# Minibinder variants against the repressor CsiR

A leucine near the end of a short helix was the landmark of this site on CsiR, an HTH-type transcriptional repressor from Micromonospora. Side chains from two helices of a 63-residue minibinder gathered around it. All structures and binding effects described here were computed, and none was tested by experiment.

Target sequence: MATTRRSTVLSDASDDGRVGAGGADGQHRTLADSATAILHEAILTGRLPAGTPLRLNEMADLLGMSMSPVRESIRRLAAIGLVEVVQHKGAWVMPLTVEDAVDTHEARIAMETALVERAATRFTAEDARRAEAALDEHIAASARGDATAARRAHTDFHFTIYRSAGSRWLLRGLEPVWENSERYRFATVTPTGQNEERVREHRAILDACVAGDVAAAVAAVQVHIQHAADRVIGKMNTDAAAVPTAREPGHPSTGR

Starting binder: MTIEEAEKLADEMEEEYKKRVDYSDPKDRHDFYSFRGLILAGIEYNPDRTKEEVEELFKKYML

That leucine was target Leu62. Binder Phe35, Leu38 and Ile39 met it from helix 2 and Tyr61 from helix 3, while binder Lys60 formed a salt bridge with target Asp61. Each variant was made from, and compared with, the best design so far.

Variant 1. The replacement p.His30Val changed a helix 2 histidine that grazed target Pro49. Predicted binding afterward was about the same, and the starting design stayed. The valine lightly touched target Thr52, the pose shifted, and binder Asn46 gained a hydrogen bond to the backbone of target Leu63. One marginal contact had given way to another, which suggested that the histidine contributed little in this design.

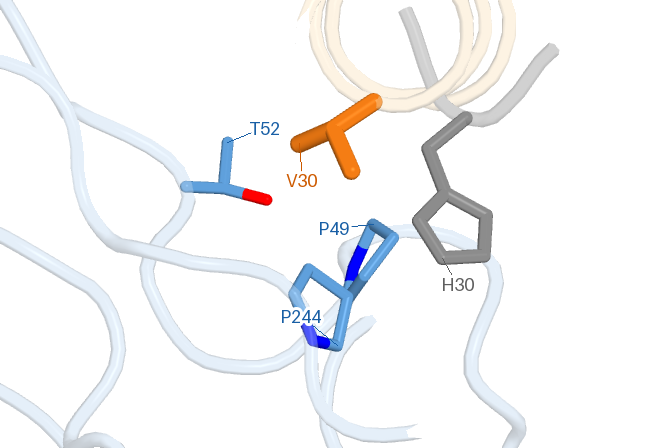
Position 30 in p.His30Val, with the old side chain in gray, the new one in orange, and target Pro49, Thr52 and Pro244 in blue. Dashes in these pictures mark polar contacts in a single prediction; some don't hold up in repeat predictions, and the text doesn't count them.

Variant 2. In p.Ile43Val, a helix 2 isoleucine with no lasting target contact was shortened by one carbon. The predicted outcome was a large gain of affinity, and the replacement was kept. The valine had no lasting contact either, so the interface did not explain the result. A smaller side chain may have let the binder's own helices settle together more favorably.

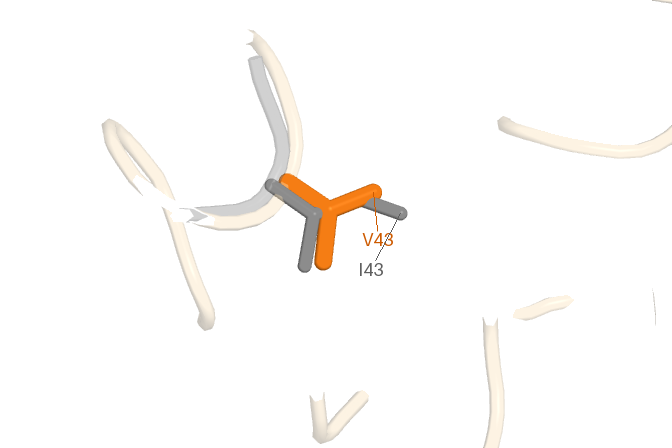
The p.Ile43Val site, with the old binder laid onto the new pose and no target residue near enough to draw.

Variant 3. The replacement p.Phe35Ile removed a helix 2 aromatic ring that rested against target Leu62. On this prediction, it made binding much stronger, and it was carried forward with Val43. The isoleucine only brushed Leu62, so the gain came with less direct contact. One possible reading was that the ring had crowded a leucine already surrounded by other binder side chains.

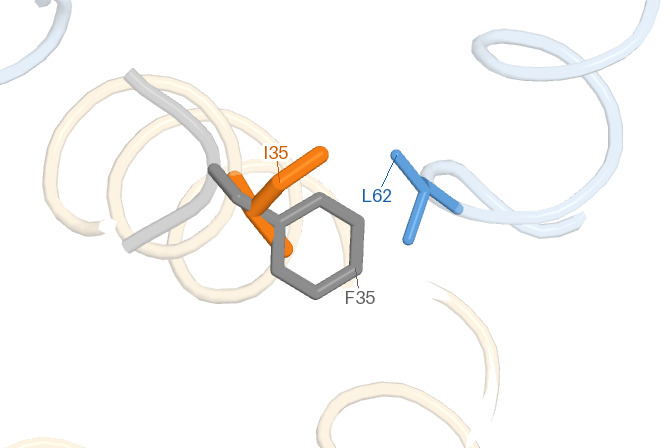
The replacement p.Phe35Ile beside target Leu62.

Variant 4. With p.Lys27Leu, a hydrophobic residue took the place of a lysine early in helix 2 that had no stable partner on the target. The model pointed to a probable loss in affinity, and Lys27 stayed. The leucine grazed target Thr254, and in a shifted pose binder Ile35 lay against target Leu62 and binder Leu57 against target Asp61. These added contacts did not account for the loss.

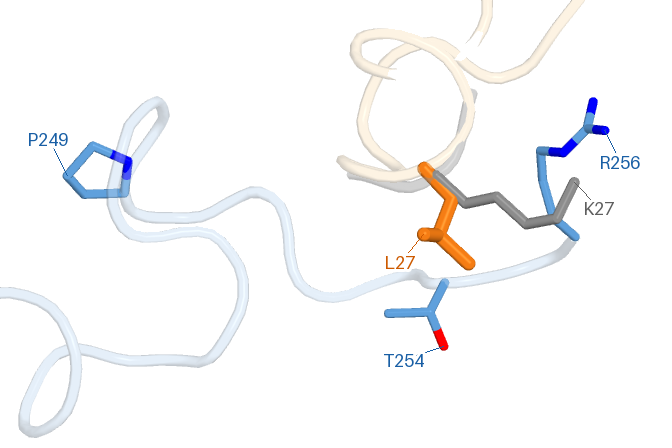
The replacement p.Lys27Leu with target Pro249, Thr254 and Arg256.

Variant 5. The pair p.Glu44Leu + p.Arg49Leu removed two charges. Binder Glu44, in helix 2, had lain against target Ile38, and Arg49, in the following loop, had hydrogen-bonded to the backbone of target Asp61 and Leu62. The direction of predicted binding was sharply downward, and neither replacement was kept. Leu44 still met target Ile38, but Leu49 had no consistent contact. The pose moved, bringing binder Leu40 against target Arg47. Losing the arginine's hold was a plausible cause, although this variant could not separate the two changes.

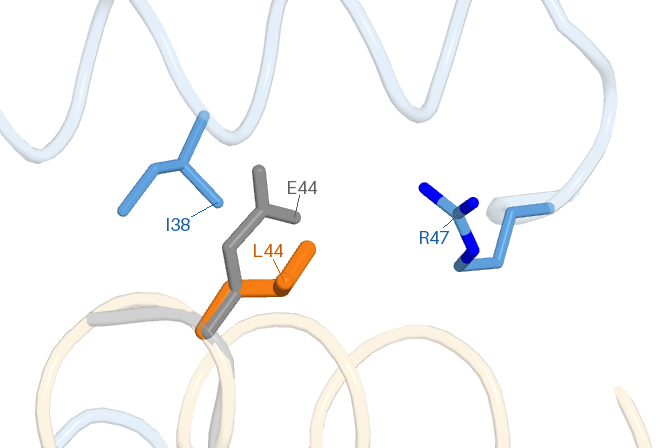
The replacement p.Glu44Leu with target Ile38 and Arg47, the old binder superposed on the new pose.

Variant 6. The replacement p.Ser34Ile altered a helix 2 serine that sat against target Thr52 and hydrogen-bonded to it. Carrying it, the binder was severely impaired in predicted binding, so Ser34 remained. The complex could not be modeled with confidence, leaving no new contacts to interpret. Isoleucine lacks a hydroxyl and is considerably bulkier, so it probably both removed the hydrogen bond and overfilled the space.

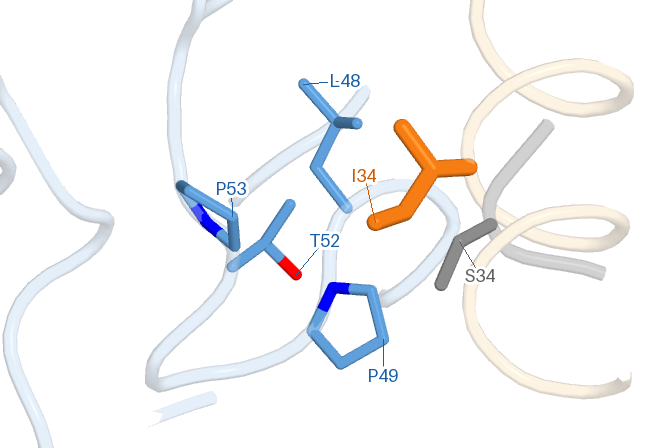
The replacement p.Ser34Ile among target Leu48, Pro49, Thr52 and Pro53.

Variant 7. Both parts of p.His30Lys + p.Gly37Glu lay in helix 2. In the best design so far, His30 hydrogen-bonded to the backbone of target Ala50 and rested on Gly51, while Gly37 just reached target Arg47 and Leu48. Computed binding after the change was far weaker, and the pair was dropped. Lys30 met target Pro49, and Glu37 formed a salt bridge with target Arg47. The pose shifted, adding contacts for binder Ile35 and Leu57 but parting binder Ser34 from target Thr52 and binder Glu44 from target Ile38. The new salt bridge apparently could not repay that disruption.

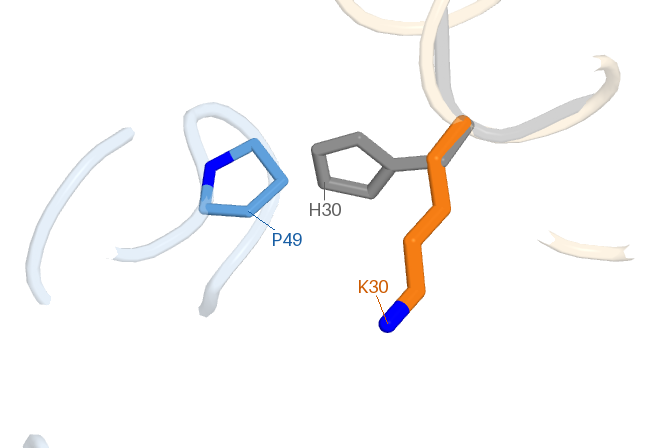
The replacement p.His30Lys near target Pro49, with the old binder overlaid on the new pose.

Variant 8. In p.Arg49Lys, another basic residue replaced the loop arginine that bonded to the backbone of target Asp61 and Leu62. The predicted outcome was essentially no change in affinity, and Arg49 stayed. The lysine made only light contact with target Asp61 through Gly64. The specific hydrogen bonds therefore seemed dispensable when a positive charge remained, perhaps because the exposed carbonyl oxygens at the end of a helix attract cations.

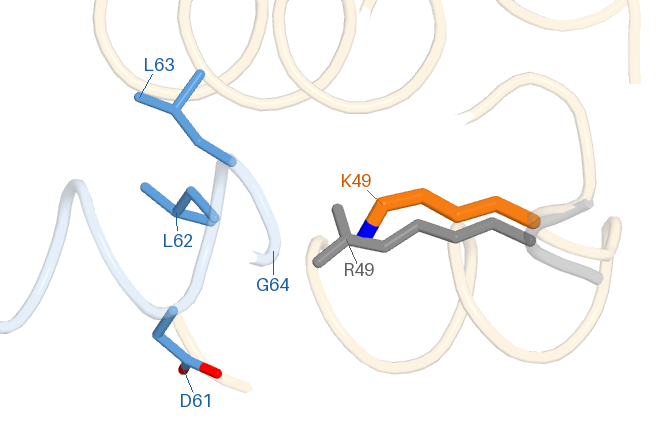
The replacement p.Arg49Lys with target Asp61, Leu62, Leu63 and Gly64.

Variant 9. The replacement p.Arg49Met put a long, uncharged side chain in place of the same backbone-bonding arginine. On this prediction, it weakened binding, and it was set aside. The methionine found no steady partner, and the pose shifted. Together with the lysine and leucine variants, this suggested that the end of the target helix favored positive charge and that length alone was insufficient.

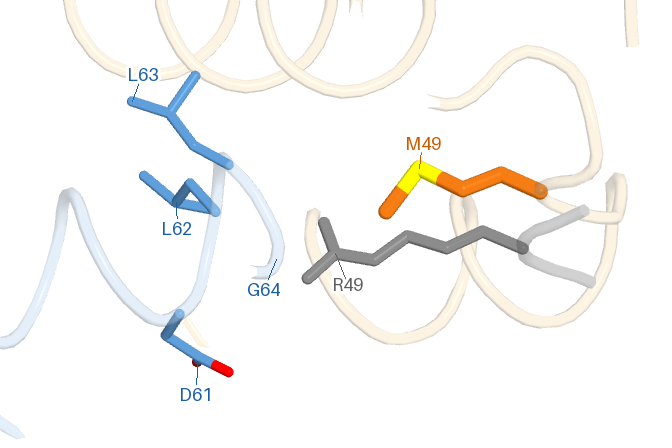
The replacement p.Arg49Met with target residues Asp61 through Gly64.

Variant 10. With p.Pro26Glu, an acid replaced a proline at the start of helix 2 that had skimmed target Pro244. The modeled affinity showed probably no real difference, and Pro26 was retained. The glutamate lay against target Arg247, and binder Leu40 reached target Arg47. Arg247 belonged to the target's C-terminal tail, whose likely flexibility could have made a contact there worth little.

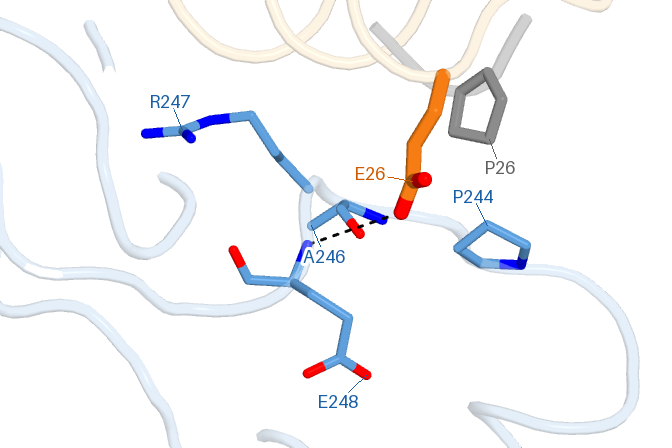
The replacement p.Pro26Glu near target Pro244, Ala246, Arg247 and Glu248.

Variant 11. The pair p.Ala41Ile + p.Tyr45Leu changed successive turns of helix 2. Ala41 had scarcely reached target Ile38, Leu39 and Leu63, and Tyr45 had lain across target Leu31, Ser34, Ile38 and Met65. Predicted binding moved upward, and both replacements joined the best design so far. Ile41 nestled among target Ile38, Leu39, Ala42, Leu48 and Leu63, while Leu45 met target Ser34, Ala35, Ile38 and Leu63. Binder Asn46 also gained a hydrogen bond to the backbone of target Leu63. Together the branched side chains appeared to fill the hydrophobic groove between two target helices more completely.

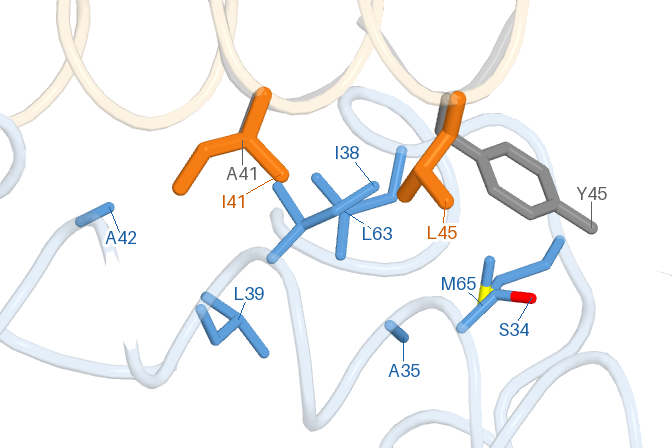
The pair p.Ala41Ile + p.Tyr45Leu with target Ser34, Ala35, Ile38, Leu39, Ala42, Leu63 and Met65.

Variant 12. The replacement p.Leu45Tyr left Ile41 in place and returned tyrosine to the position where leucine touched target Ser34, Ala35, Ile38 and Leu63. Carrying it, the binder was impaired in computed binding, and Leu45 stayed. The tyrosine met target Ile38 and Met65, and binder Ile35 closed on target Leu62. This isolated a contribution from Leu45 when Ile41 was present, probably because leucine fitted toward target Ala35 and Leu63 better than the larger ring did.

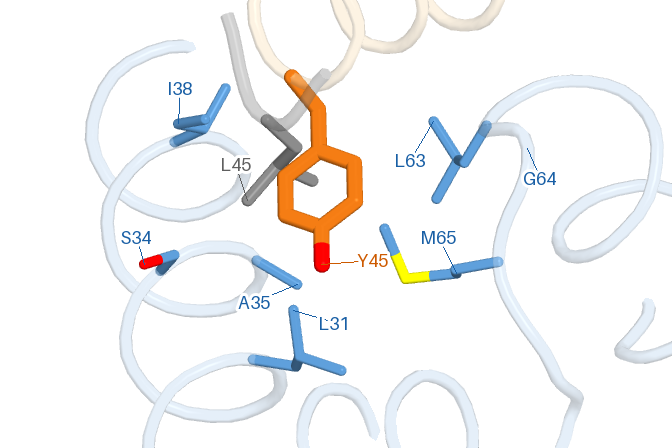
The replacement p.Leu45Tyr with target residues including Ser34, Ala35, Ile38, Leu63 and Met65.

Variant 13. In p.Lys27Tyr, an aromatic residue replaced the helix 2 lysine, which still lacked a regular target contact. Predicted binding afterward was about the same, and the tyrosine was not adopted. It lay along target Thr245, Ala246 and Arg247, with a backbone hydrogen bond to Arg247, and binder Asp28 and Asp31 formed salt bridges to that arginine. As at position 26, more contact with the tail seemed to bring no benefit, possibly because ordering a mobile segment has its own cost.

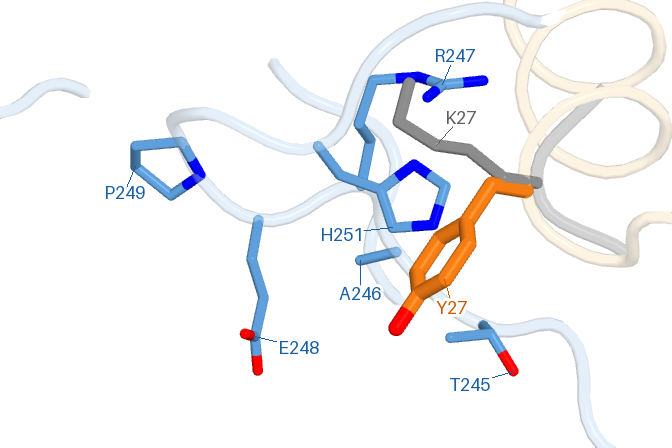
The replacement p.Lys27Tyr alongside target Thr245 through Pro249 and His251.

Variant 14. The pair p.His30Asn + p.Gly37Ile changed the histidine that engaged target Ala50 and Gly51 and the glycine that brushed target Arg47 and Leu48. The predicted outcome was a loss of affinity, and neither was carried forward. Asn30 made no lasting contact, while Ile37 pressed against target Arg47 and Leu48. Binder Tyr33 and Leu57 gained contacts, but binder Ser34, Leu38 and Ile41 lost their packing against target Thr52, Met59 and Ala42, respectively. A side chain at position 37 may have wedged the helix away, although the loss of His30 could also have contributed.

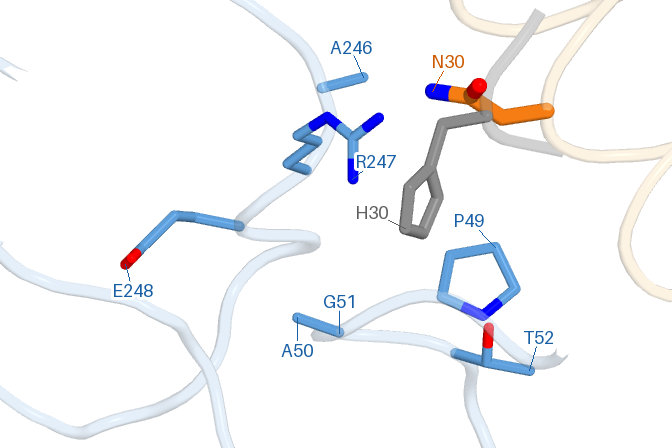
The replacement p.His30Asn with target Pro49 through Thr52 and Ala246 through Glu248.

Variant 15. The pair p.Leu45Val + p.Tyr61Arg involved two binder helices. Leu45 had touched target Ser34, Ala35, Ile38 and Leu63, and Tyr61 had covered target Glu58, Asp61 and Leu62, hydrogen-bonding to Asp61. The direction of computed binding was steeply downward, and the pair was discarded. Val45 only grazed target Ile38, Leu63 and Met65. Arg61 still lay against target Glu58 and Leu62 and formed salt bridges with Glu58 and Asp61. Valine was probably too short for the groove, and exposed salt bridges may have been a poor substitute for the ring, but neither effect was isolated.

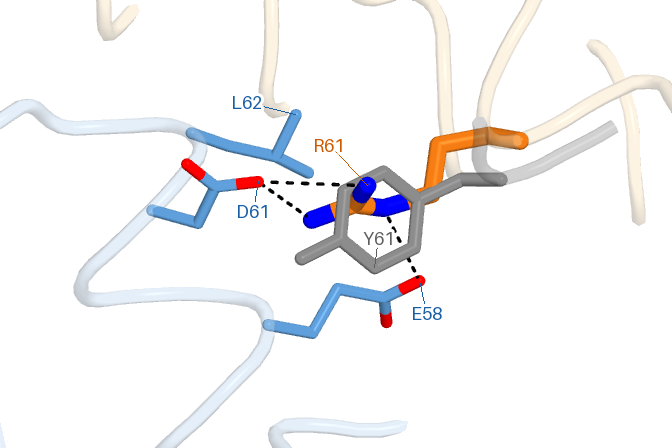
The replacement p.Tyr61Arg with target Glu58, Asp61 and Leu62.

Variant 16. The replacement p.Ile39Val trimmed a helix 2 isoleucine that leaned on target Leu62. Carrying it, the binder was about unchanged in predicted binding, and Ile39 remained. The valine touched Leu62 only lightly. Binder Leu38 and Tyr61 presumably covered that leucine well enough for the missing carbon to matter little.

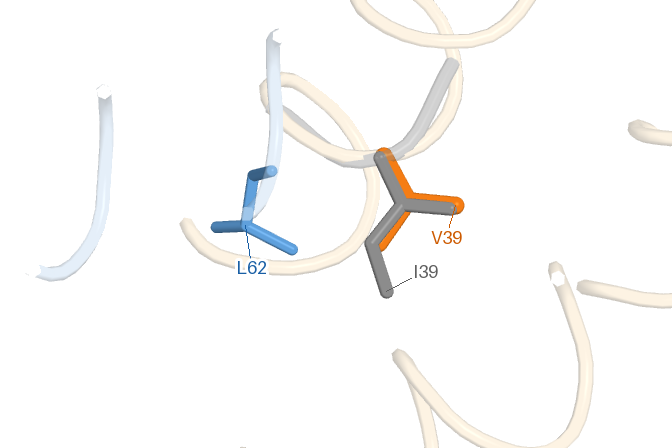
The replacement p.Ile39Val next to target Leu62.

The best design overall was variant 11, which carried p.Phe35Ile + p.Ala41Ile + p.Ile43Val + p.Tyr45Leu. It was predicted to bind far better than the starting design, and its interface was modeled with confidence.

Final binder: MTIEEAEKLADEMEEEYKKRVDYSDPKDRHDFYSIRGLILIGVELNPDRTKEEVEELFKKYML

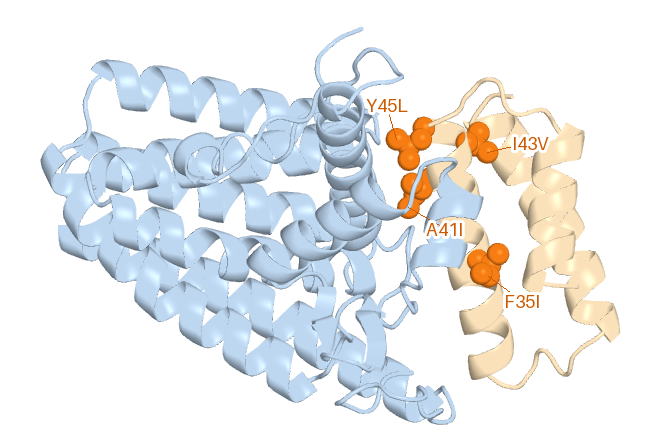
The whole final complex, with the target in pale blue, the binder in pale orange and the side chains that differ from the start as orange spheres.

The predictions favored a binder with a closely fitted aliphatic face on helix 2. Binder Ile41 and Leu45 filled the groove around target Ile38 and Leu63, while binder Leu38 and Ile39, with Leu57 and Tyr61 from helix 3, enclosed target Leu62. Position 45 did better with leucine than tyrosine, and position 39 tolerated valine. The largest predicted gains came from smaller side chains: isoleucine at position 35 and valine at position 43, the latter without steady target contact.

Around that core, the favored design kept a small hydrogen-bonding residue at position 34 for target Thr52, glycine at position 37, and a positive charge at position 49. Binder His30 and Asn46 bonded to the target backbone, and binder Glu44 and Lys60 paired with target Arg47 and Asp61, respectively. The predictions disfavored isoleucine at position 34, leucine at position 27 and hydrophobic residues at position 49, as well as the paired replacements that enlarged position 37 or shortened position 45. They gave no reason to pursue the target's tail or to trade existing packing for new salt bridges.